# Editing a nanobody against a DUF433 domain-containing protein

The target is a DUF433 domain-containing protein, or possibly one domain of it, and the site spans helices and neighboring loops. All structures and binding outcomes here are computed, not measured.

Target sequence: MIKELDRITVNPQICLGQPTIRGMRITVVFVLKLLASQLSIQEVLEAYPELEEEDIRQALNYAAWAVSDYIVSFTSA

Starting nanobody (VHH): EVQVVESGGGLVQPGGSLRLSCAASGFTLSIDEYALGWYRQAPGNQHERVAIIAGKNKIYYPDSVKGRFTISRDNAKNTGYLQMNSLKSEDTAVYYCAALNRTNDSPDYWGQGTQVTVSS

The predicted pose of the binder on its target:
């Protein structure tokens, strides 16, 4: 599963070492923020034509793996 | 102070118009670096995106405002705008602008909001 995320790149010299798409200056976080802003996948691809549908799928899979490896304690009641 | 600030809200009658501004300070609101969005929230409702400029000036609206609202930006003034025409009572909400950073090298910037009230 992790080895099939070949479009997710981590380079200390790109975007502060955050996960990016295929070495571009577009972070996984930004792709997620666009979807959270109620853009469809097609609208994201139109706005950023350098992206491909598989890039978005891998960004979502990366995020799912990242949160599943982390236990978060919420301090507010 | 690195921020965005909304202005231009107010009370207007149905069928009226308002123009909201989103003035950025402390950073350059570049379309190469930021997606610019307008969002609204009425009491008891979820946040709704009403307009966004992203990428190479691609603009998207939900059906609820399409044809009535127009997002734009003025690079020389470092400011985004939302022109709202043919206002309806259901447009009553607090309106927020946000700049979302493509590289995530700095935080996203959300304004404090400006109230729009459409009432006869």
């Amino acid at each position: 599963m992790i080895k099939e995320l070949d479009r997710i790149t981590v380079n200390p010299q790109i975007c502060l070492g955050q996960p990016t798409i295929r070495g571009m200056r577009i972070t996984v976080v930004f792709v997620l923020k666009l979807l959270a802003s109620q853009l469809s996948i097609q609208e994201v691809l139109e706005a950023y034509p350098e992206l491909e549908e598989e890039d978005i799928r891998q960004a979502l899979n990366y995020a799912a793996w990242a949160v599943s490896d982390y236990i978060v304690s919420f301090t507010s009641a | 102070e690195v921020q965005v600030v909304e202005s231009g809200g107010g009370l207007v009658q149905p069928g009226g118009s308002l123009r909201l501004s989103c003035a950025a300070s402390g950073f350059t609101l570049s379309i190469d670096e930021y997606a610019l969005g307008w969002y609204r929230q009425a009491p008891g409702n979820q946040h709704e995106r009403v307009a966004i400029i992203a990428g190479k000036n691609k603009i998207y609206y939900p059906d609820s405002v399409k044809g009535r609202f127009t997002i734009s930006r003025d690079n020389a003034k470092n400011t985004g705008y939302l022109q709202m025409n043919s206002l309806k009572s259901e447009d009553t909400a607090v309106y927020y602008c946000a700049a979302l950073n493509r590289t995530n090298d700095s935080p996203d910037y959300w304004g404090q909001g400006t109230q729009v009230t459409v009432s006869s």

Numbering runs sequentially along each chain, without an antibody scheme. The site includes target helix residues F30, K33, S37, E43, E46 and A47, and loop residues C15, Q18, R25, I26, T27, Q38, L39 and Y48. Every edit is in the binder, and each variant is compared with the parent sequence, the best design so far.

## N104Y

In CDR3, N104 hydrogen-bonds to target Q18 and K33 and rests against Q18, T27 and V29. What's the binding verdict on a tyrosine here?

Unfavorable: much weaker predicted binding. No reliable pose emerges, perhaps because the ring is too large for the space asparagine occupies.

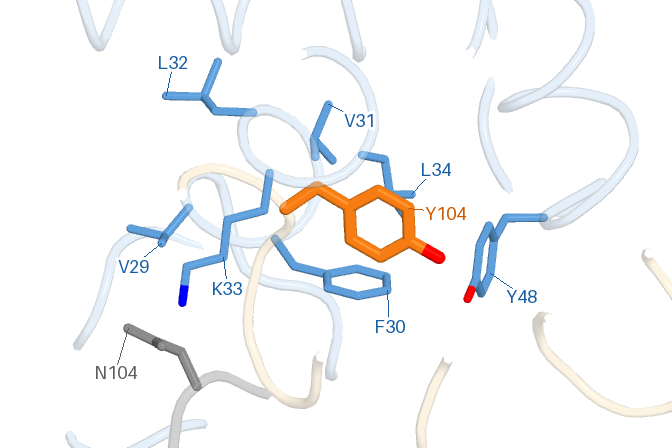
N104Y laid onto the parent pose, with the old side chain gray, the new one orange, and target residues including V29 and K33 blue. Dashes in these pictures mark polar contacts in a single prediction; the discussion ignores those that don't recur across predictions.

## G55P+D105G

The backbone of CDR2's G55 hydrogen-bonds to target Y48, and CDR3's D105 forms a salt bridge with target R25. True or false: G55P+D105G would boost affinity?

False; predicted affinity drops sharply, and the binder's placement becomes uncertain. Proline restricts the backbone and glycine removes a charge, so either could be responsible.

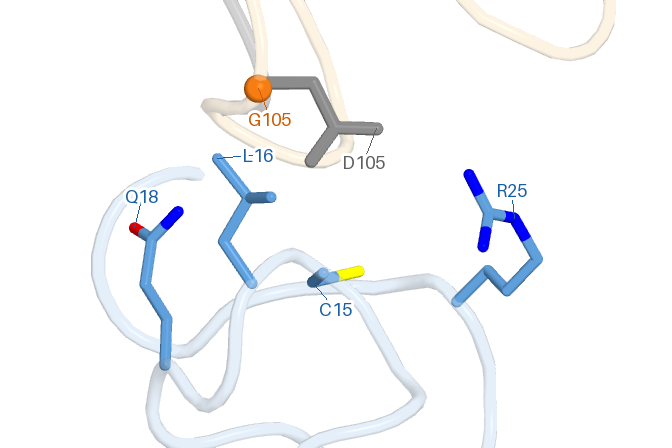
D105G beside target C15, L16, Q18 and R25.

## G55W+D105Y

What is the expected outcome when aromatic rings replace the same two residues, the partners of target Y48 and R25?

Probably much diminished binding. There is no dependable complex to inspect, but crowding and the loss of a charge pair are both plausible causes.

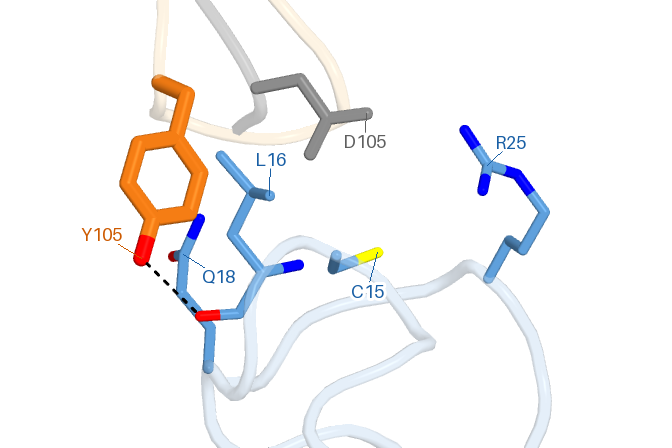
D105Y beside target C15, L16, Q18 and R25.

## G55M+K58Y

Within CDR2, G55 bonds to target Y48 and K58 leans on target A47. Is G55M+K58Y an upgrade?

No, a large predicted downgrade, with no settled pose. Glycine may permit a loop shape that other residues resist, though K58Y could also contribute.

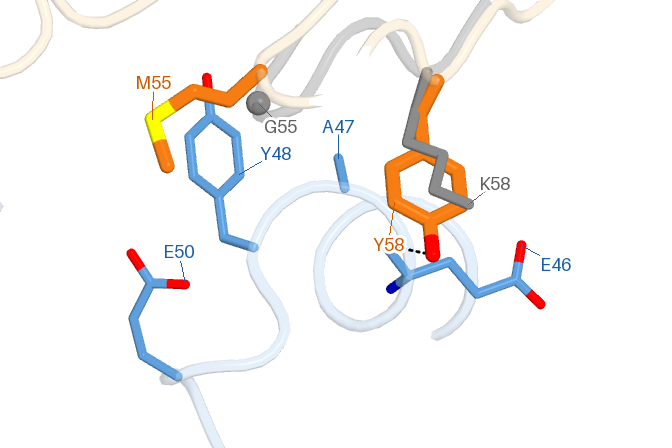
K58Y and G55M near target E46, A47, Y48 and E50.

## D105Y

Does binding rise when only D105, the salt-bridge partner of target R25, becomes tyrosine?

No, modelled binding falls steeply, and the pose is unreliable. This edit is harmful without any change at G55. A bulky neutral ring presumably suits the arginine's surroundings less well than a small acid.

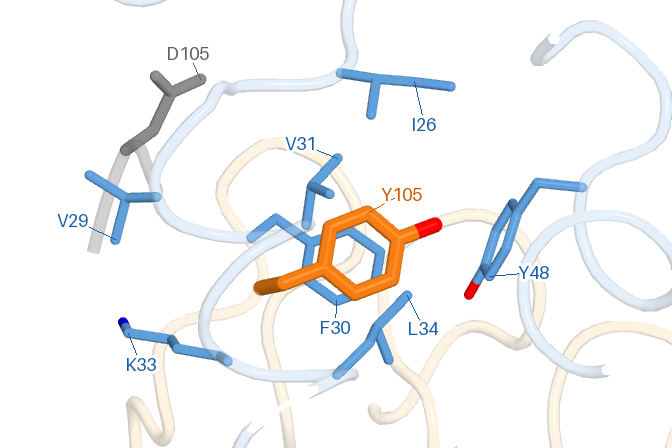
D105Y laid onto the parent pose, with target I26, V29, F30 and K33.

## N104T

What's the verdict on threonine in place of N104, which hydrogen-bonds to target Q18 and K33?

Indifferent: no real predicted change, so the parent sequence stays. T104 only grazes target C15, Q18 and T27. Binder T103 loses its packing against target C15, and D105 trades its salt bridge for contact with target Q18. Asparagine's hydrogen bonds therefore look dispensable, as does the salt bridge in this setting.

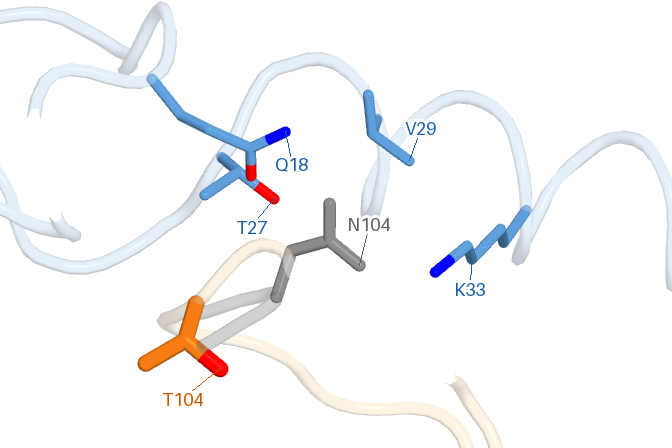
N104T among target Q18, T27, V29 and K33.

## N101I+N104R

CDR3's N101 just brushes target F30, while N104 sits against target Q18, T27 and V29. True or false: N101I+N104R would raise affinity?

False; computed affinity is far lower, with no trustworthy pose. A long, positive arginine may be crowded or repelled near target K33, but its effect cannot be separated from the isoleucine's.

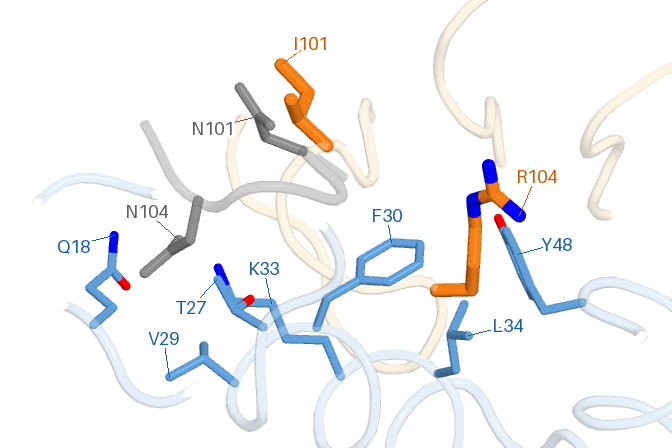
N104R and N101I laid onto the parent pose, with target Q18, T27, F30 and K33.

## L100W

L100 in CDR3 lightly touches target F30, K33 and S37. What outcome is expected from tryptophan?

Probably greatly diminished binding. The binder finds no convincing placement, which suggests that light contact with this helix does not mean there is room for a double ring.

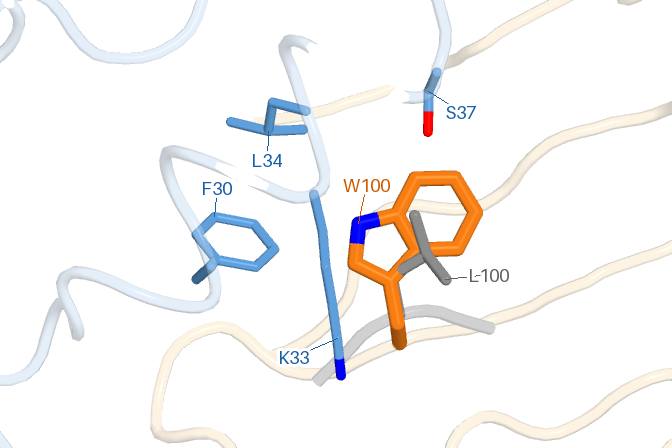
L100W facing target F30, K33, L34 and S37.

## L100F+D108W

Binder L100 skims that same helix, and D108 lies against target K33 in a salt bridge. Is L100F+D108W an upgrade?

No, a severe predicted downgrade that leaves the pose in doubt. The pair adds bulk and removes the lysine's acidic partner, and either change might explain the loss.

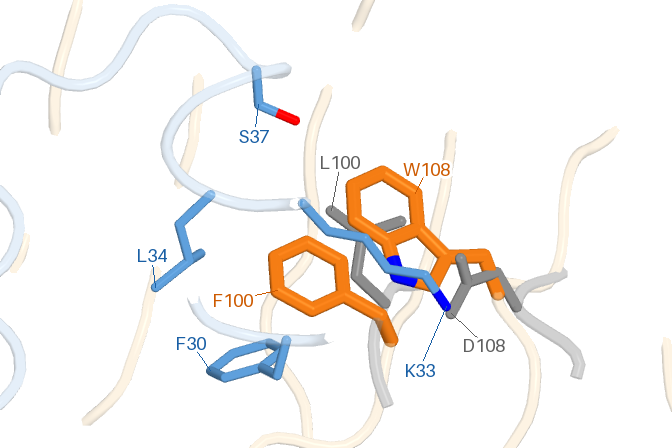
D108W and L100F laid onto the parent pose, with target F30, K33, L34 and S37.

## Y60F+R102K

CDR2's Y60 contacts target L39 and E43 and hydrogen-bonds to E46 and the E43 backbone. CDR3's R102 lies across target I26 and F30, bonding to T27 and the R25 backbone. Does binding rise after Y60F+R102K?

Yes, predicted binding rises, and this variant becomes the parent sequence. F60 gives up its hydrogen bonds and nestles against target L39, E43, E46 and A47. K102 loses the bond to target R25 but keeps the other contacts. Nonpolar fit may matter more here than the lost bonds, although neither edit can be credited alone.

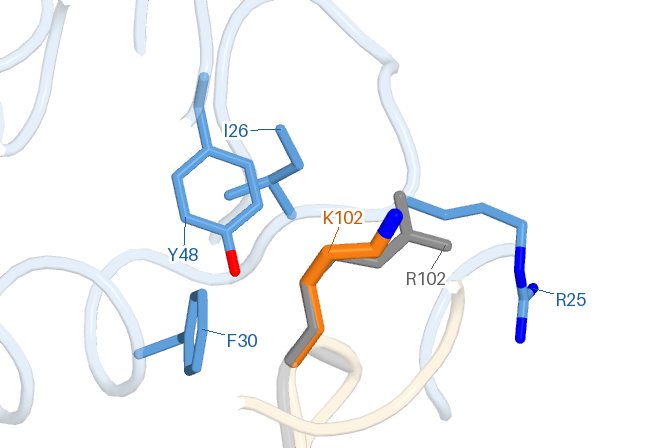
R102K beside target R25, I26, F30 and Y48.

## K102Q

Binder K102 rests on target I26 and F30, its backbone bonded to T27. What's the verdict on glutamine?

Unfavorable: weaker predicted binding. Q102 keeps those contacts and restores the bond to the target's R25 backbone, so contacts alone do not explain the drop. Lysine's charge or longer hydrocarbon stretch may help.

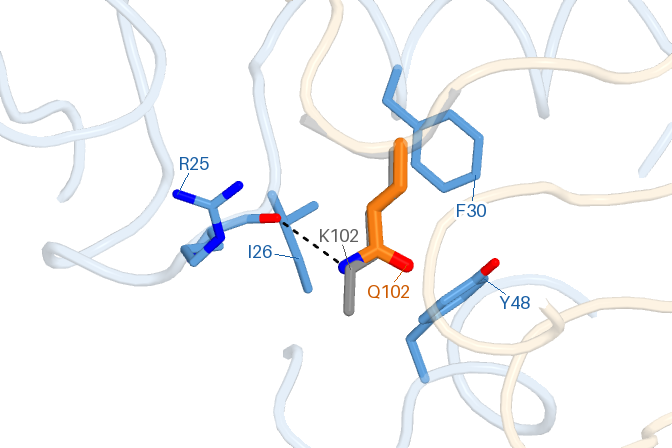
K102Q beside target R25, I26, F30 and Y48.

## N104G

Binder N104 still hydrogen-bonds to target Q18 and K33 and touches T27 and V29. True or false: removing its side chain would boost affinity?

True, predicted affinity goes up, and N104G joins the parent sequence. G104 retains only the backbone bond to target Q18, and binder D105 loses a contact with target L16. Since fewer contacts accompany a better result, glycine may be relieving crowding or backbone strain.

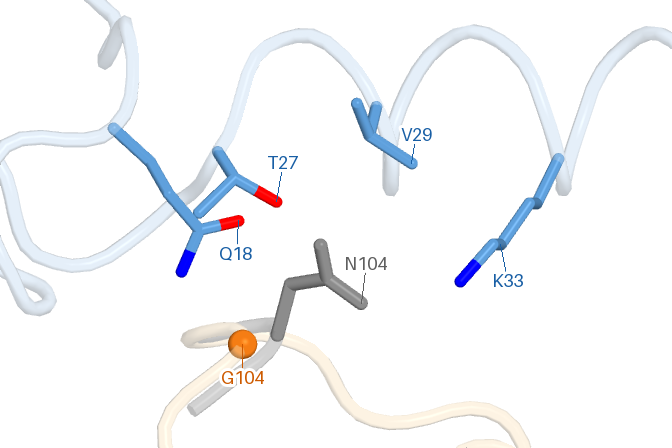
N104G among target Q18, T27, V29 and K33.

## L100G+G104L

Binder L100 grazes target F30, K33 and S37, and G104 bonds to target Q18. What is the expected outcome of swapping the two residues?

Probably far weaker binding, and no clear pose forms. Leucine may overfill position 104, while glycine at 100 could leave CDR3 less well supported.

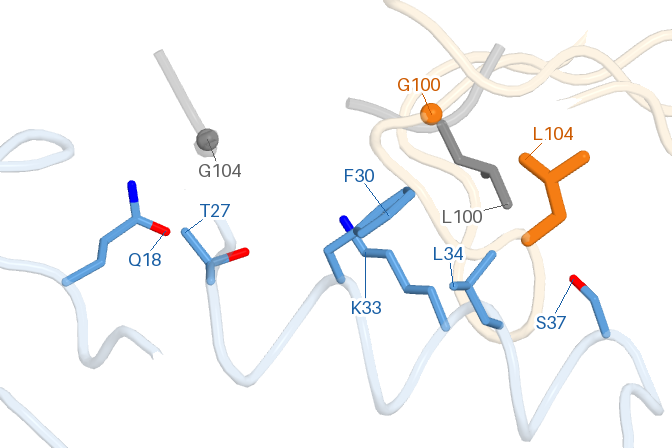
G104L and L100G laid onto the parent pose, with target Q18, T27, F30 and K33.

## N57G

CDR2's N57 makes no lasting contact with the target. Is glycine an upgrade?

No, more of a predicted sidegrade, and it is not kept. G57 also stays clear of the target, which probably explains the tolerance, although framework R49 stops packing against target Q38.

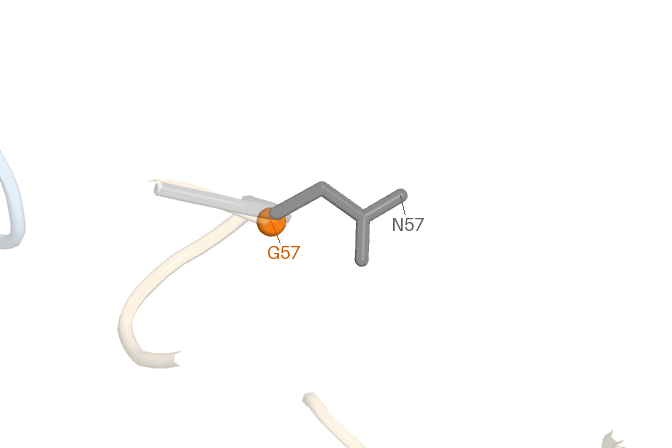
N57G, with no target residue near enough to draw.

## G55M

Does binding rise when G55, whose backbone bonds to target Y48, becomes methionine with no accompanying edit?

No, computed binding falls a long way. M55 presses against target Y48 and binder R49 gains contact with target S37, but the backbone hydrogen bond disappears. Added packing apparently cannot replace the close approach that glycine allows.

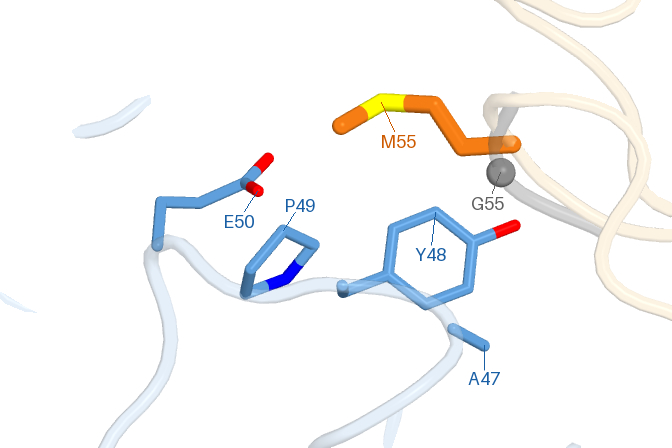
G55M near target A47, Y48, P49 and E50.

## A54G+N101D

Binder A54 sits against target Y48, and N101 brushes target F30. What's the verdict on A54G+N101D?

Unfavorable: much weaker predicted binding. G54 scarcely reaches target Y48, and D101 only skims target F30 and K33. Binder K56 and K102 gain contacts with target P49 and Y48 respectively, while T103 loses target C15. The missing methyl group or the new charge could each be costly.

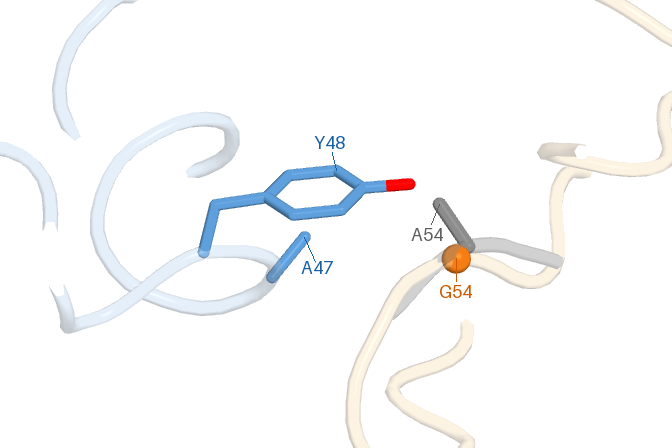
A54G next to target A47 and Y48.

## K56M

CDR2's K56 makes only glancing contact with target A47. True or false: methionine would boost affinity?

False; predicted affinity stays about level, and the parent sequence stands. M56 meets target P49 and K102 meets target Y48, but R49 loses packing with target Q38, and F60 with target E46 and A47. The gains and losses may cancel.

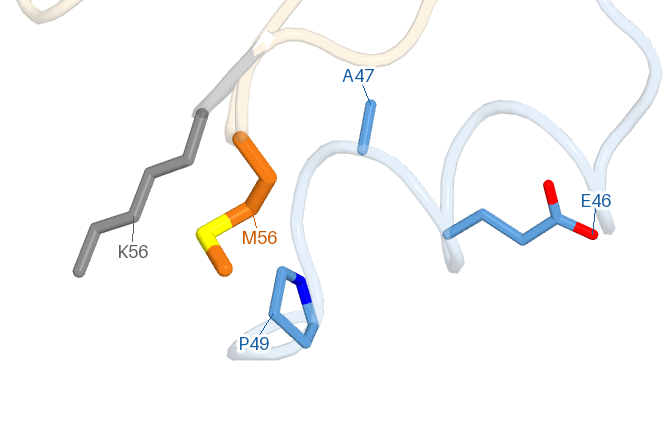
K56M near target E46, A47 and P49.

## K56F+T103L

Binder K56 hardly reaches target A47, whereas T103 fits against target C15 and R25. What is the expected outcome of K56F+T103L?

Probably much diminished binding, with no credible pose. Because position 56 tolerates methionine, suspicion leans toward the leucine, but phenylalanine is bulkier than methionine and neither edit is tested alone.

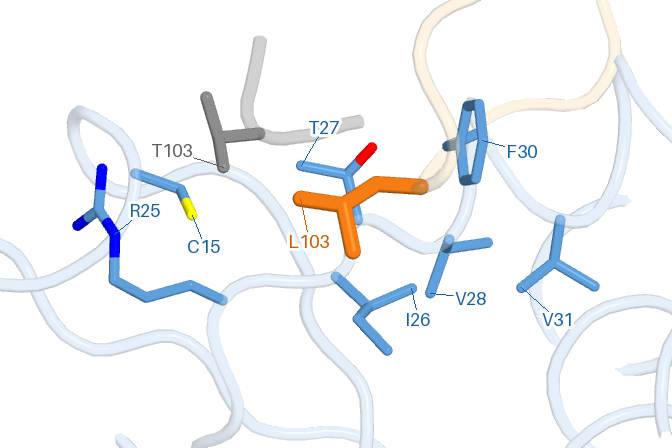
T103L laid onto the parent pose, with target C15, R25, I26 and T27.

## G55Y+G104Y

Binder G55 and G104 make backbone hydrogen bonds to target Y48 and Q18 respectively. Does binding rise when both become tyrosine?

No, predicted binding falls heavily. Each tyrosine lies against the same target partner, but both hydrogen bonds vanish, as does binder R49's packing with target Q38. The rings probably hold the loops away from the surface.

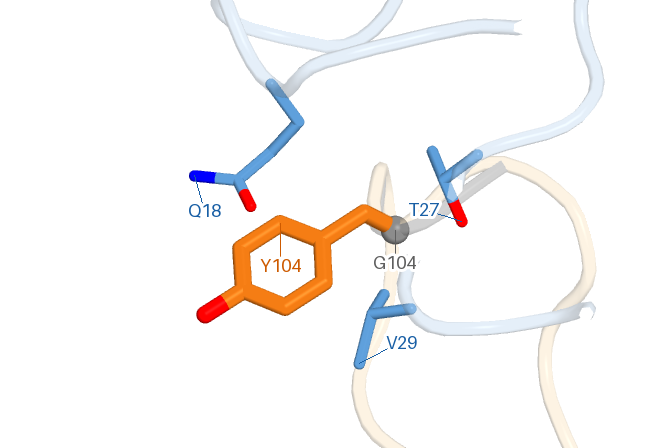
G104Y beside target Q18, T27 and V29.

## Y60F+R102K+N104G

Which design comes out best? The one carrying these three edits, which is predicted to bind far better than the starting nanobody and has a confidently modelled interface.

Final sequence: EVQVVESGGGLVQPGGSLRLSCAASGFTLSIDEYALGWYRQAPGNQHERVAIIAGKNKIFYPDSVKGRFTISRDNAKNTGYLQMNSLKSEDTAVYYCAALNKTGDSPDYWGQGTQVTVSS

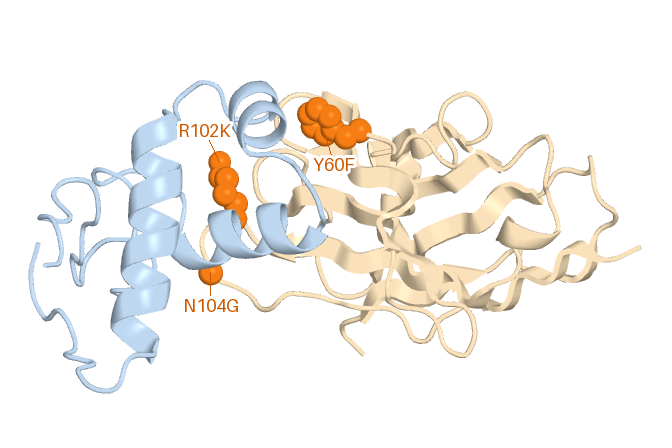
The final complex, with the target pale blue, the binder pale orange and the side chains changed by Y60F+R102K+N104G as orange spheres.

## What does this target want from a binder?

The predictions favor small residues where the binder's backbone meets the target. Glycine at 55 bonds to target Y48, with A54 packed alongside, and glycine at 104 bonds to target Q18. Asparagine and threonine are workable at 104, but less favorable.

Around these, the favored design pairs phenylalanine at 60, against target L39 and the E43 to A47 stretch, with lysine at 102, across target I26 and F30 and backbone-bonded to T27. It keeps a compact T103 by target C15, and aspartates at 105 and 108 opposite target R25 and K33. Binder A35 also contacts target F30, while framework Y39, H47 and R49 engage target S37 and Q38, though no variant tests these positions.

The predictions argue against large side chains at 55 and 104, tryptophan at 100, tyrosine at 105 and glutamine at 102. Methionine at 56 and glycine at 57 make little difference. Overall, they favor loops that can lie close to this target over loops that simply add contacts.